User: The target is the N-acetyltransferase domain of Escherichia coli [citrate [pro-3S]-lyase] ligase: MFGNDIFTRVKRSENKKMAEIAQFLHENDLSVDTTVEVFITVTRDEKLIACGGIAGNIIKCVAISESVRGEGLALTLATELINLAYERHSTHLFIYTKTEYEALFRQCGFSTLTSVPGVMVLMENSAT
The starting design is a 76-residue minibinder: DKERFKRIKKRFEKAIEIVKKGFKDGKLSKDLTKGLINFLNKVIKRLDKYEKGESSYTLDMYEDIVDGFLTEYKFL

Predicted structure:
């Protein structure tokens, strides 16, 4: 249970919140992707600690603060992203994410299609 | 649709050209360039099987993959 953690959906049109997301992604060595239609953010004590975005069938721009890793937050965020994609009628999902999140999304039922070692992976949500 | 397949394949080929230009322009390291091209080539191999009915992906899925790559690359 994540006491004060608040999960929020952020549309691309919300400029102030998008600027905060862009700053957070930059601190995690990522760039904001202008094709992302909606983000899910996680705040703890009004501080952004994790996020992820959806562009069509692709989950991308995933970042989790190192200070909160190992708490199970990443799995909850991934589940919320998958649920959001389902609400948007995505039938088959792909993930562009940093190599360090490969194990997380594998735990969520995604499998690796291809990778750039030490940089990024492309994964897909396989039907069982 | 053969015309849609050709357009999607050209987008993957364009993605490879963008990566090569990024290396030539000094924006990408040698190792990253090689990795990105390998990444794209693996998906292209699967796309090439689509015409033979041997691909489990739809054209929508291939289009989403190349679109995702092209948008991610613009920030590298």
């Amino acid at each position: 249970m994540f006491g004060n953690d608040i999960f929020t959906r952020v549309k691309r049109s919300e400029n102030k919140k998008m600027a905060e997301i862009a700053q957070f992604l930059h601190e995690n060595d990522l760039s904001v992707d202008t094709t992302v239609e909606v983000f899910i953010t996680v705040t703890r004590d009004e501080k952004l600690i994790a996020c992820g975005g959806i562009a069509g069938n692709i989950i991308k721009c995933v970042a989790i603060s190192e200070s909160v890793r190992g708490e199970g937050l990443a799995l909850t965020l991934a589940t919320e992203l998958i649920n959001l994609a389902y609400e948007r009628h995505s039938t088959h999902l792909f993930i562009y994410t940093k190599t360090e999140y490969e194990a997380l999304f594998r735990q969520c039922g995604f499998s690796t299609l291809t990778s750039v070692p030490g940089v990024m992976v492309l994964m897909e949500n396989s039907a069982t | 649709d053969k015309e849609r397949f050709k357009r999607i394949k050209k987008r993957f080929e364009k993605a490879i050209e963008i990566v090569k230009k990024g290396f030539k322009d000094g924006k990408l390291s040698k190792d990253l360039t090689k990795g990105l091209i390998n990444f794209l080539n693996k998906v292209i191999k699967r796309l090439d099987k689509y015409e033979k009915g041997e691909s489990s992906y739809t054209l929508d899925m291939y289009e989403d993959i190349v679109d995702g790559f092209l948008t991610e690359y613009k920030f590298l």
Where do they meet?

Advisor: Mostly along the target's strands. Binder helix 2 sets F39 against target Y96, T114, S115, V116, M120 and L122. Helix 3 covers target I58, F94 and Y96 and makes polar contacts with D33 and K60, while the binder's loop residue Y57 reaches target H92 and E124. All structures and effects on binding here are computational predictions, not measurements.

User: With that design as the template, what does I65A do?

Advisor: It scores far below the template. In helix 3, I65 rests against target F94 and L122. The variant cannot be placed reliably, but alanine probably leaves a gap in this hydrophobic contact.

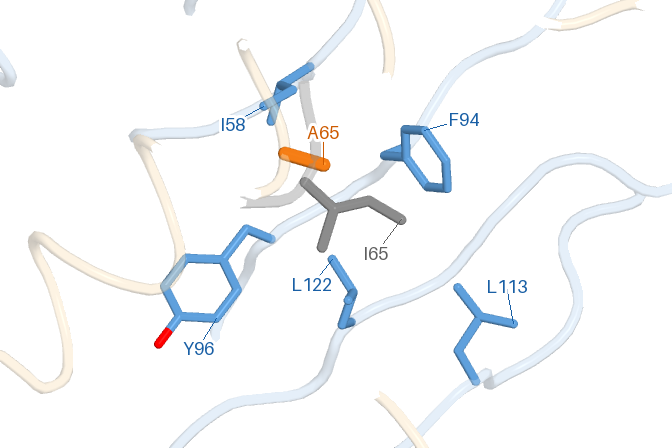
I65A, with the old side chain gray, the new one orange and target residues, including F94 and L122, blue. Dashes in these pictures mark polar contacts in a single prediction; the discussion ignores those that don't recur across predictions.

User: And F39W?

Advisor: It is predicted to impair binding severely. F39 fits the patch running from target Y96 to L122, where tryptophan may be too bulky, though the variant's position is uncertain.

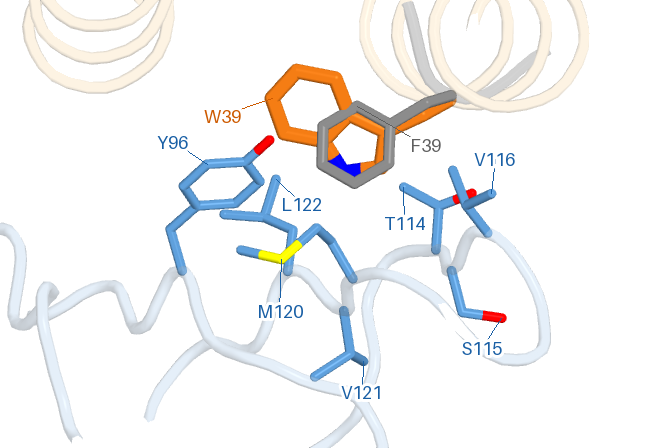
F39W beside target Y96, V116, M120 and L122.

User: What about F69N?

Advisor: This mutation scores far below the template. F69 in helix 3 leans on target Y96. No dependable pose emerges, but a small amide presumably cannot replace the contact between two rings.

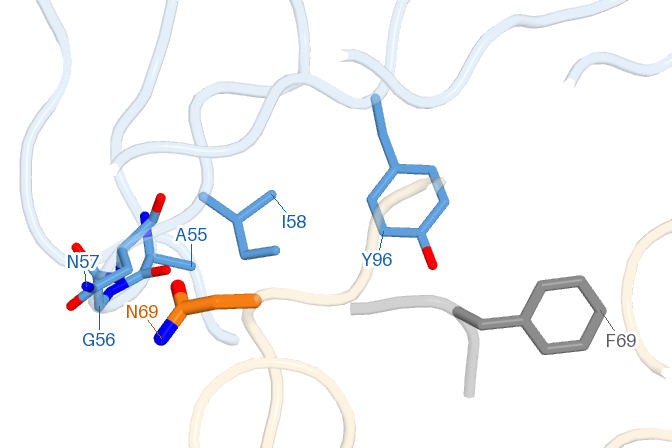
F69N overlaid on the template's pose, near target I58 and Y96.

User: How does F39Y fare?

Advisor: Predicted binding drops sharply, leaving no clear placement. Tyrosine adds only a hydroxyl, which suggests that the patch around target V116 and L122 tolerates little extra size or polarity.

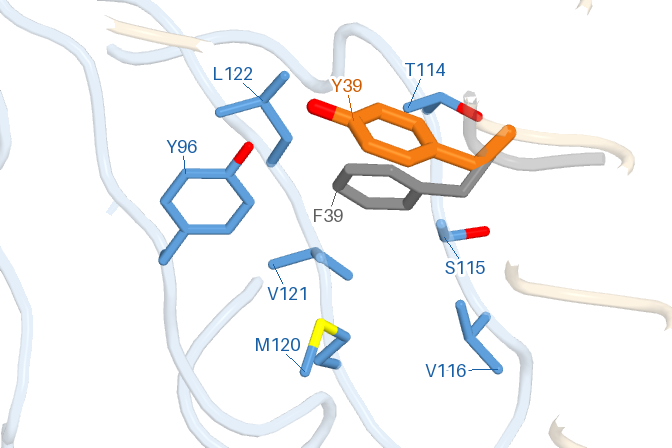
F39Y overlaid on the template's pose, near target Y96, V116 and L122.

User: What happens with M61K?

Advisor: It scores far lower, and its pose is unresolved. M61 in helix 3 lies against target H92 and F94, where lysine would probably pay a penalty for partly burying its charge.

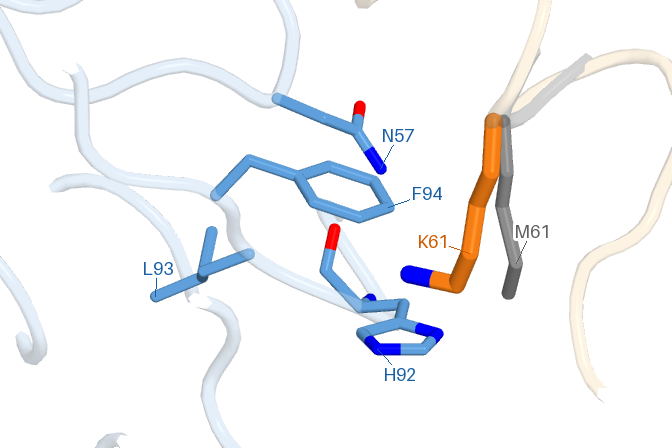
M61K overlaid on the template's pose, near target H92 and F94.

User: And I65R?

Advisor: A large loss of binding is predicted, again without a trustworthy pose. Taken with alanine, arginine suggests that target F94 and L122 need a partner that is both nonpolar and big enough to reach them.

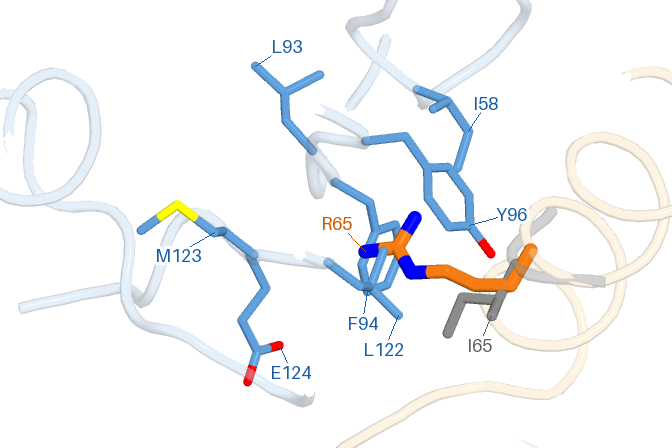
I65R overlaid on the template's pose, near target F94 and L122.

User: What does G35V do?

Advisor: It scores far below the template. G35 in helix 2 only grazes target V116. A branched side chain might hold the helix away from the strand, but the variant's placement is too uncertain to tell.

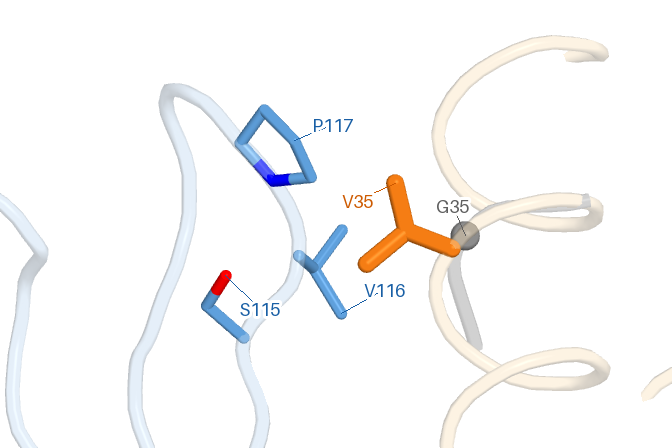
G35V overlaid on the template's pose, near target S115, V116 and P117.

User: And next door, L36Q?

Advisor: It is predicted to impair binding greatly, with no settled pose. L36 only brushes target V116, so direct contact hardly explains the loss. Leucine may help support helix 2.

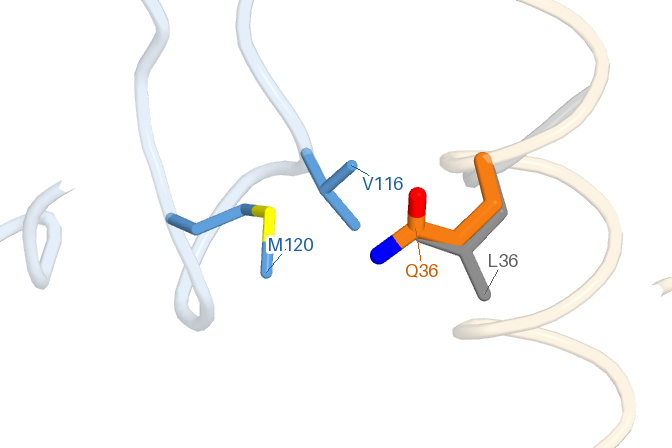
L36Q overlaid on the template's pose, near target V116 and M120.

User: How about F39E?

Advisor: This trial scores far below the template. The new contacts are unknown, but a carboxylate seems ill suited to the ring's place against nonpolar target V116, M120 and L122.

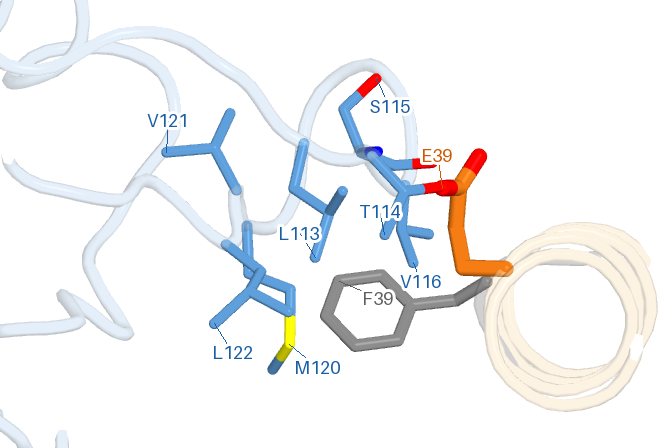
F39E overlaid on the template's pose, near target V116, M120 and L122.

User: What does D64Y do?

Advisor: It scores below the template. D64 in helix 3 touches target I58, next to a loop. A large ring may fit poorly there, though there is no reliable pose to confirm it.

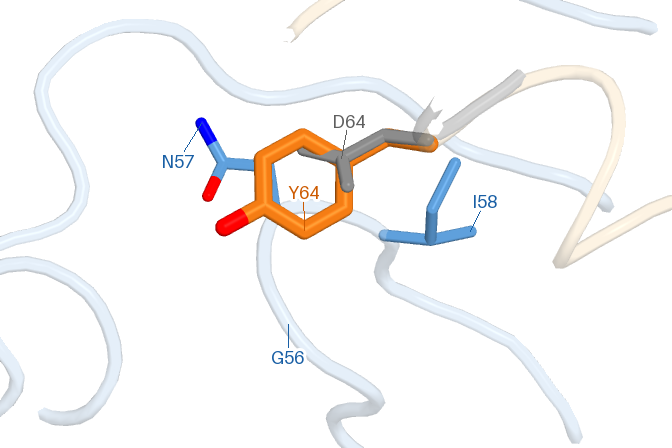
D64Y overlaid on the template's pose, near target G56, N57 and I58.

User: And Y57I?

Advisor: It is predicted to impair binding. Y57 lies against target H92, F94 and L113 and hydrogen-bonds to E124. The variant's placement is unclear, but isoleucine has neither the ring nor the hydroxyl for those contacts.

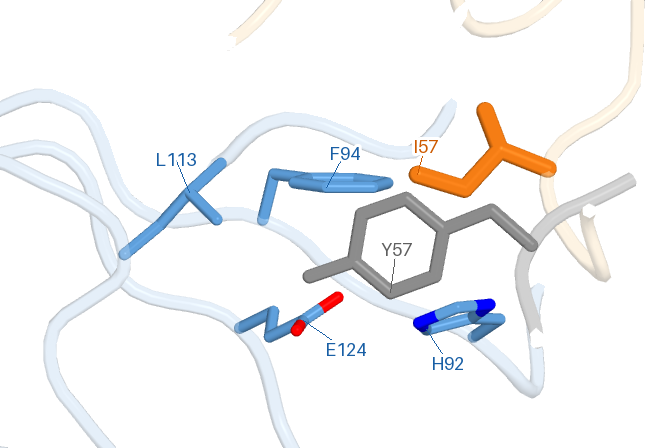
Y57I beside target H92, F94, L113 and E124.

User: What about S56N?

Advisor: It scores far above the starting design and becomes the template. In the binder's loop, S56 has no consistent target contact, and N56 just skims target H92. That hardly accounts for the gain, although asparagine might favor a loop shape that seats neighboring Y57.

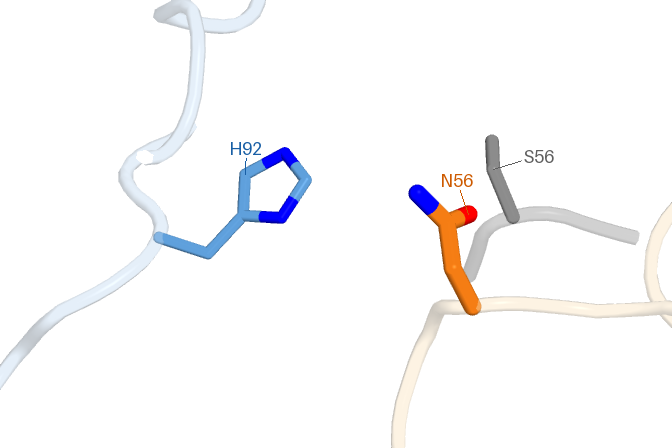
S56N beside target H92.

User: How does F75R fare?

Advisor: It is predicted to improve binding and joins S56N in the template. At the end of helix 3, F75 has no stable partner on the target. R75 hydrogen-bonds to the backbone of target D29 and lies along L30, so its long, polar-tipped chain plausibly anchors the helix end. Binder E72 also gains contact with target M120.

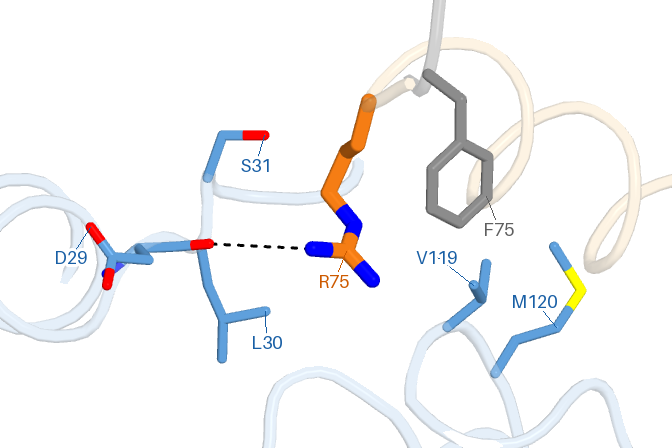
F75R beside target D29, L30 and M120.

User: And L36H?

Advisor: It scores far below the template. L36 now rests on target M120, whereas H36 meets V116. Binder F39 loses target M120 and binder Y57 loses its hydrogen bond to E124, despite gains that include a salt bridge from binder R46 to that glutamate. As with glutamine, a more polar residue here may disturb how the binder sits.

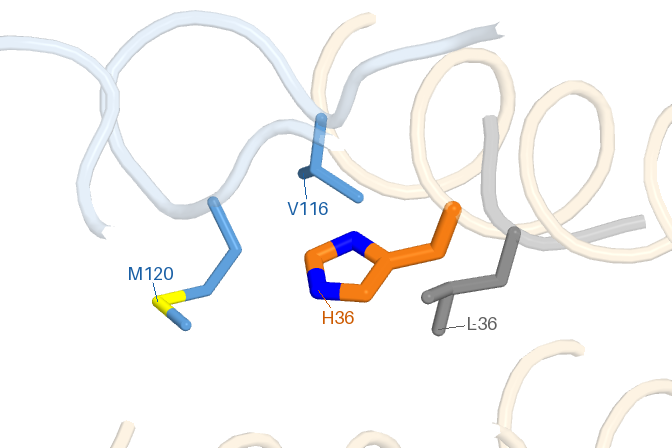
L36H beside target V116 and M120.

User: What does F39M do?

Advisor: It scores above the template and is carried forward. M39 keeps target T114, S115, V116 and M120 but gives up Y96 and L122. Binder F69 trades a backbone hydrogen bond to target Y96 for packing against it, while binder I65 loses target L122 and D64 loses a hydrogen bond to target N57. The contacts alone do not explain the gain. Flexible, nonpolar methionine may settle more easily than a rigid ring or charged glutamate.

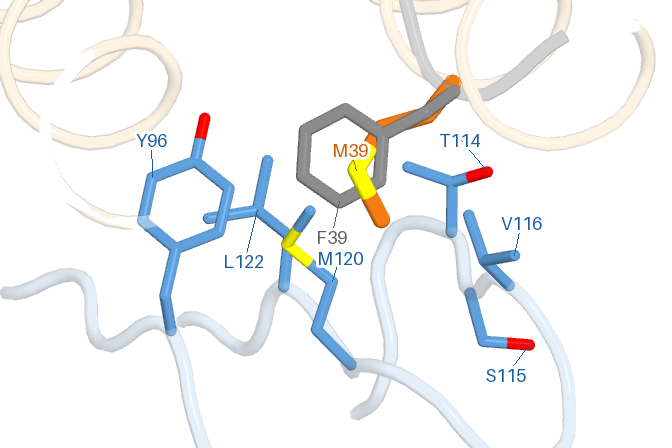
F39M beside target T114, S115, V116 and M120.

User: How about K14N?

Advisor: Predicted binding is essentially unchanged, so the template keeps K14. Neither residue engages the target from this helix 1 position. Binder R46 loses contact with target L113, at no evident cost.

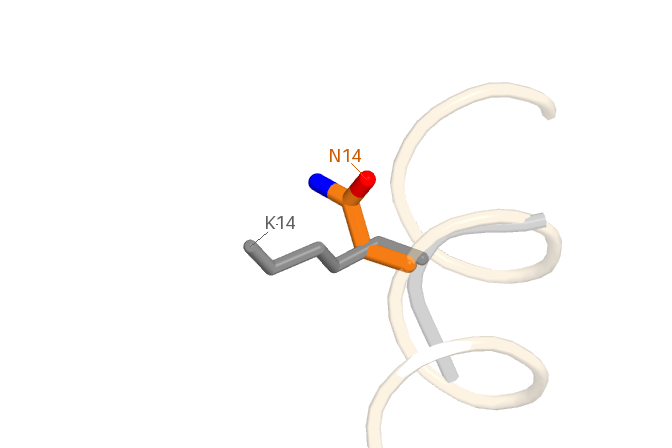
K14N, with no target residue near enough to be drawn.

User: And Y57H?

Advisor: It is predicted to impair binding severely. H57 still meets target H92 and F94 but lacks tyrosine's hydrogen bond to E124, and a new salt bridge from binder R46 to that glutamate does not compensate. Together with isoleucine, this suggests that tyrosine's reach and hydroxyl matter.

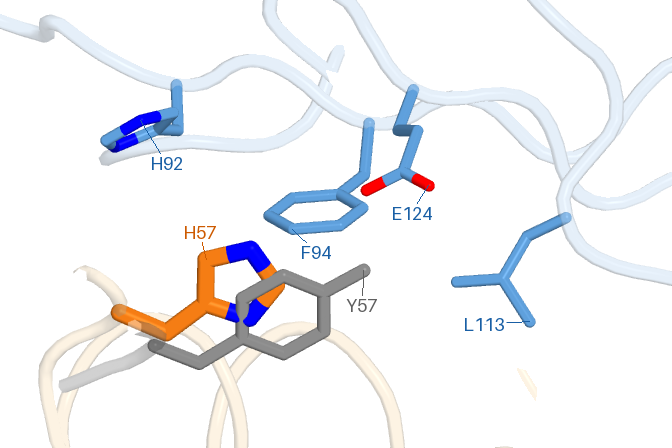
Y57H beside target H92, F94 and E124.

User: What happens with D64E?

Advisor: It scores about level with the template and is not kept. Like D64, E64 touches target I58 and hydrogen-bonds to the N57 backbone. It adds packing against G56 and N57 and further hydrogen bonding to N57. Binder D67 gains a salt bridge with target K60 but nears the like-charged D33, so gains and costs may cancel.

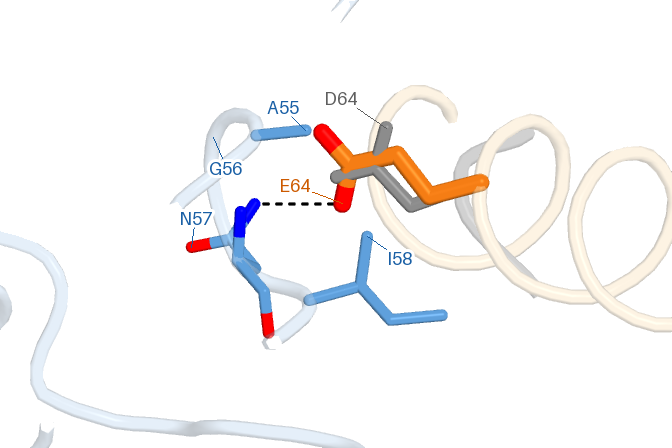
D64E beside target G56, N57 and I58.

User: And D64L?

Advisor: It scores far below the template. L64 contacts target G56, N57 and I58, but the hydrogen bond to the N57 backbone is gone. Binder F69 and R46 also lose target Y96 and L113 respectively, while binder T71 gains packing against target D33. With glutamate tolerated and tyrosine disfavored, a carboxylate seems to suit this loop better than hydrophobic bulk.

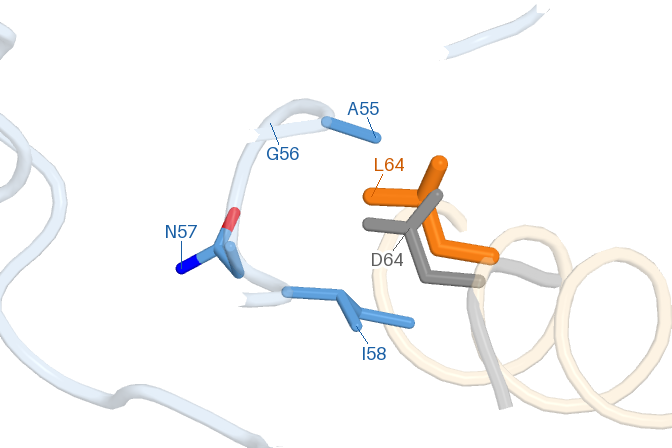
D64L beside target G56, N57 and I58.

User: Which design ranks highest overall?

Advisor: The one carrying S56N, F75R and F39M, which scores far above the start and has a confidently predicted interface: DKERFKRIKKRFEKAIEIVKKGFKDGKLSKDLTKGLINMLNKVIKRLDKYEKGESNYTLDMYEDIVDGFLTEYKRL

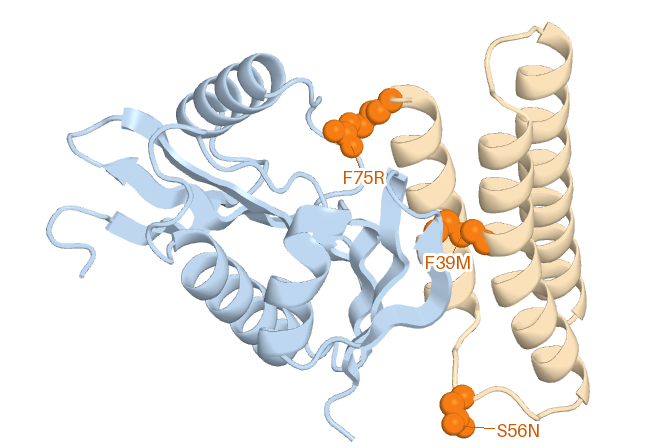
The final complex, with the target pale blue, the binder pale orange and the side chains changed by F39M, S56N and F75R as orange spheres.

User: What does this target want from a binder?

Advisor: The predictions favor a nonpolar face over the target's strands: binder M61 and I65 against target F94, binder F69 against target Y96, and methionine ahead of phenylalanine at binder position 39, against target V116 and M120. Nearby in helix 2, they favor keeping G35 small and L36 hydrophobic.

Around that face, they favor hydrogen bonds: binder Y57 to target E124, an acidic residue at 64 to the backbone of target N57, and binder R75 to the backbone of target D29. Asparagine is preferred to serine at binder position 56, for reasons the contacts leave open.

They argue against adding charge or polarity to the nonpolar face, shrinking I65, enlarging the ring at 39, or trading the hydrogen bonds at 57 and 64 for packing alone.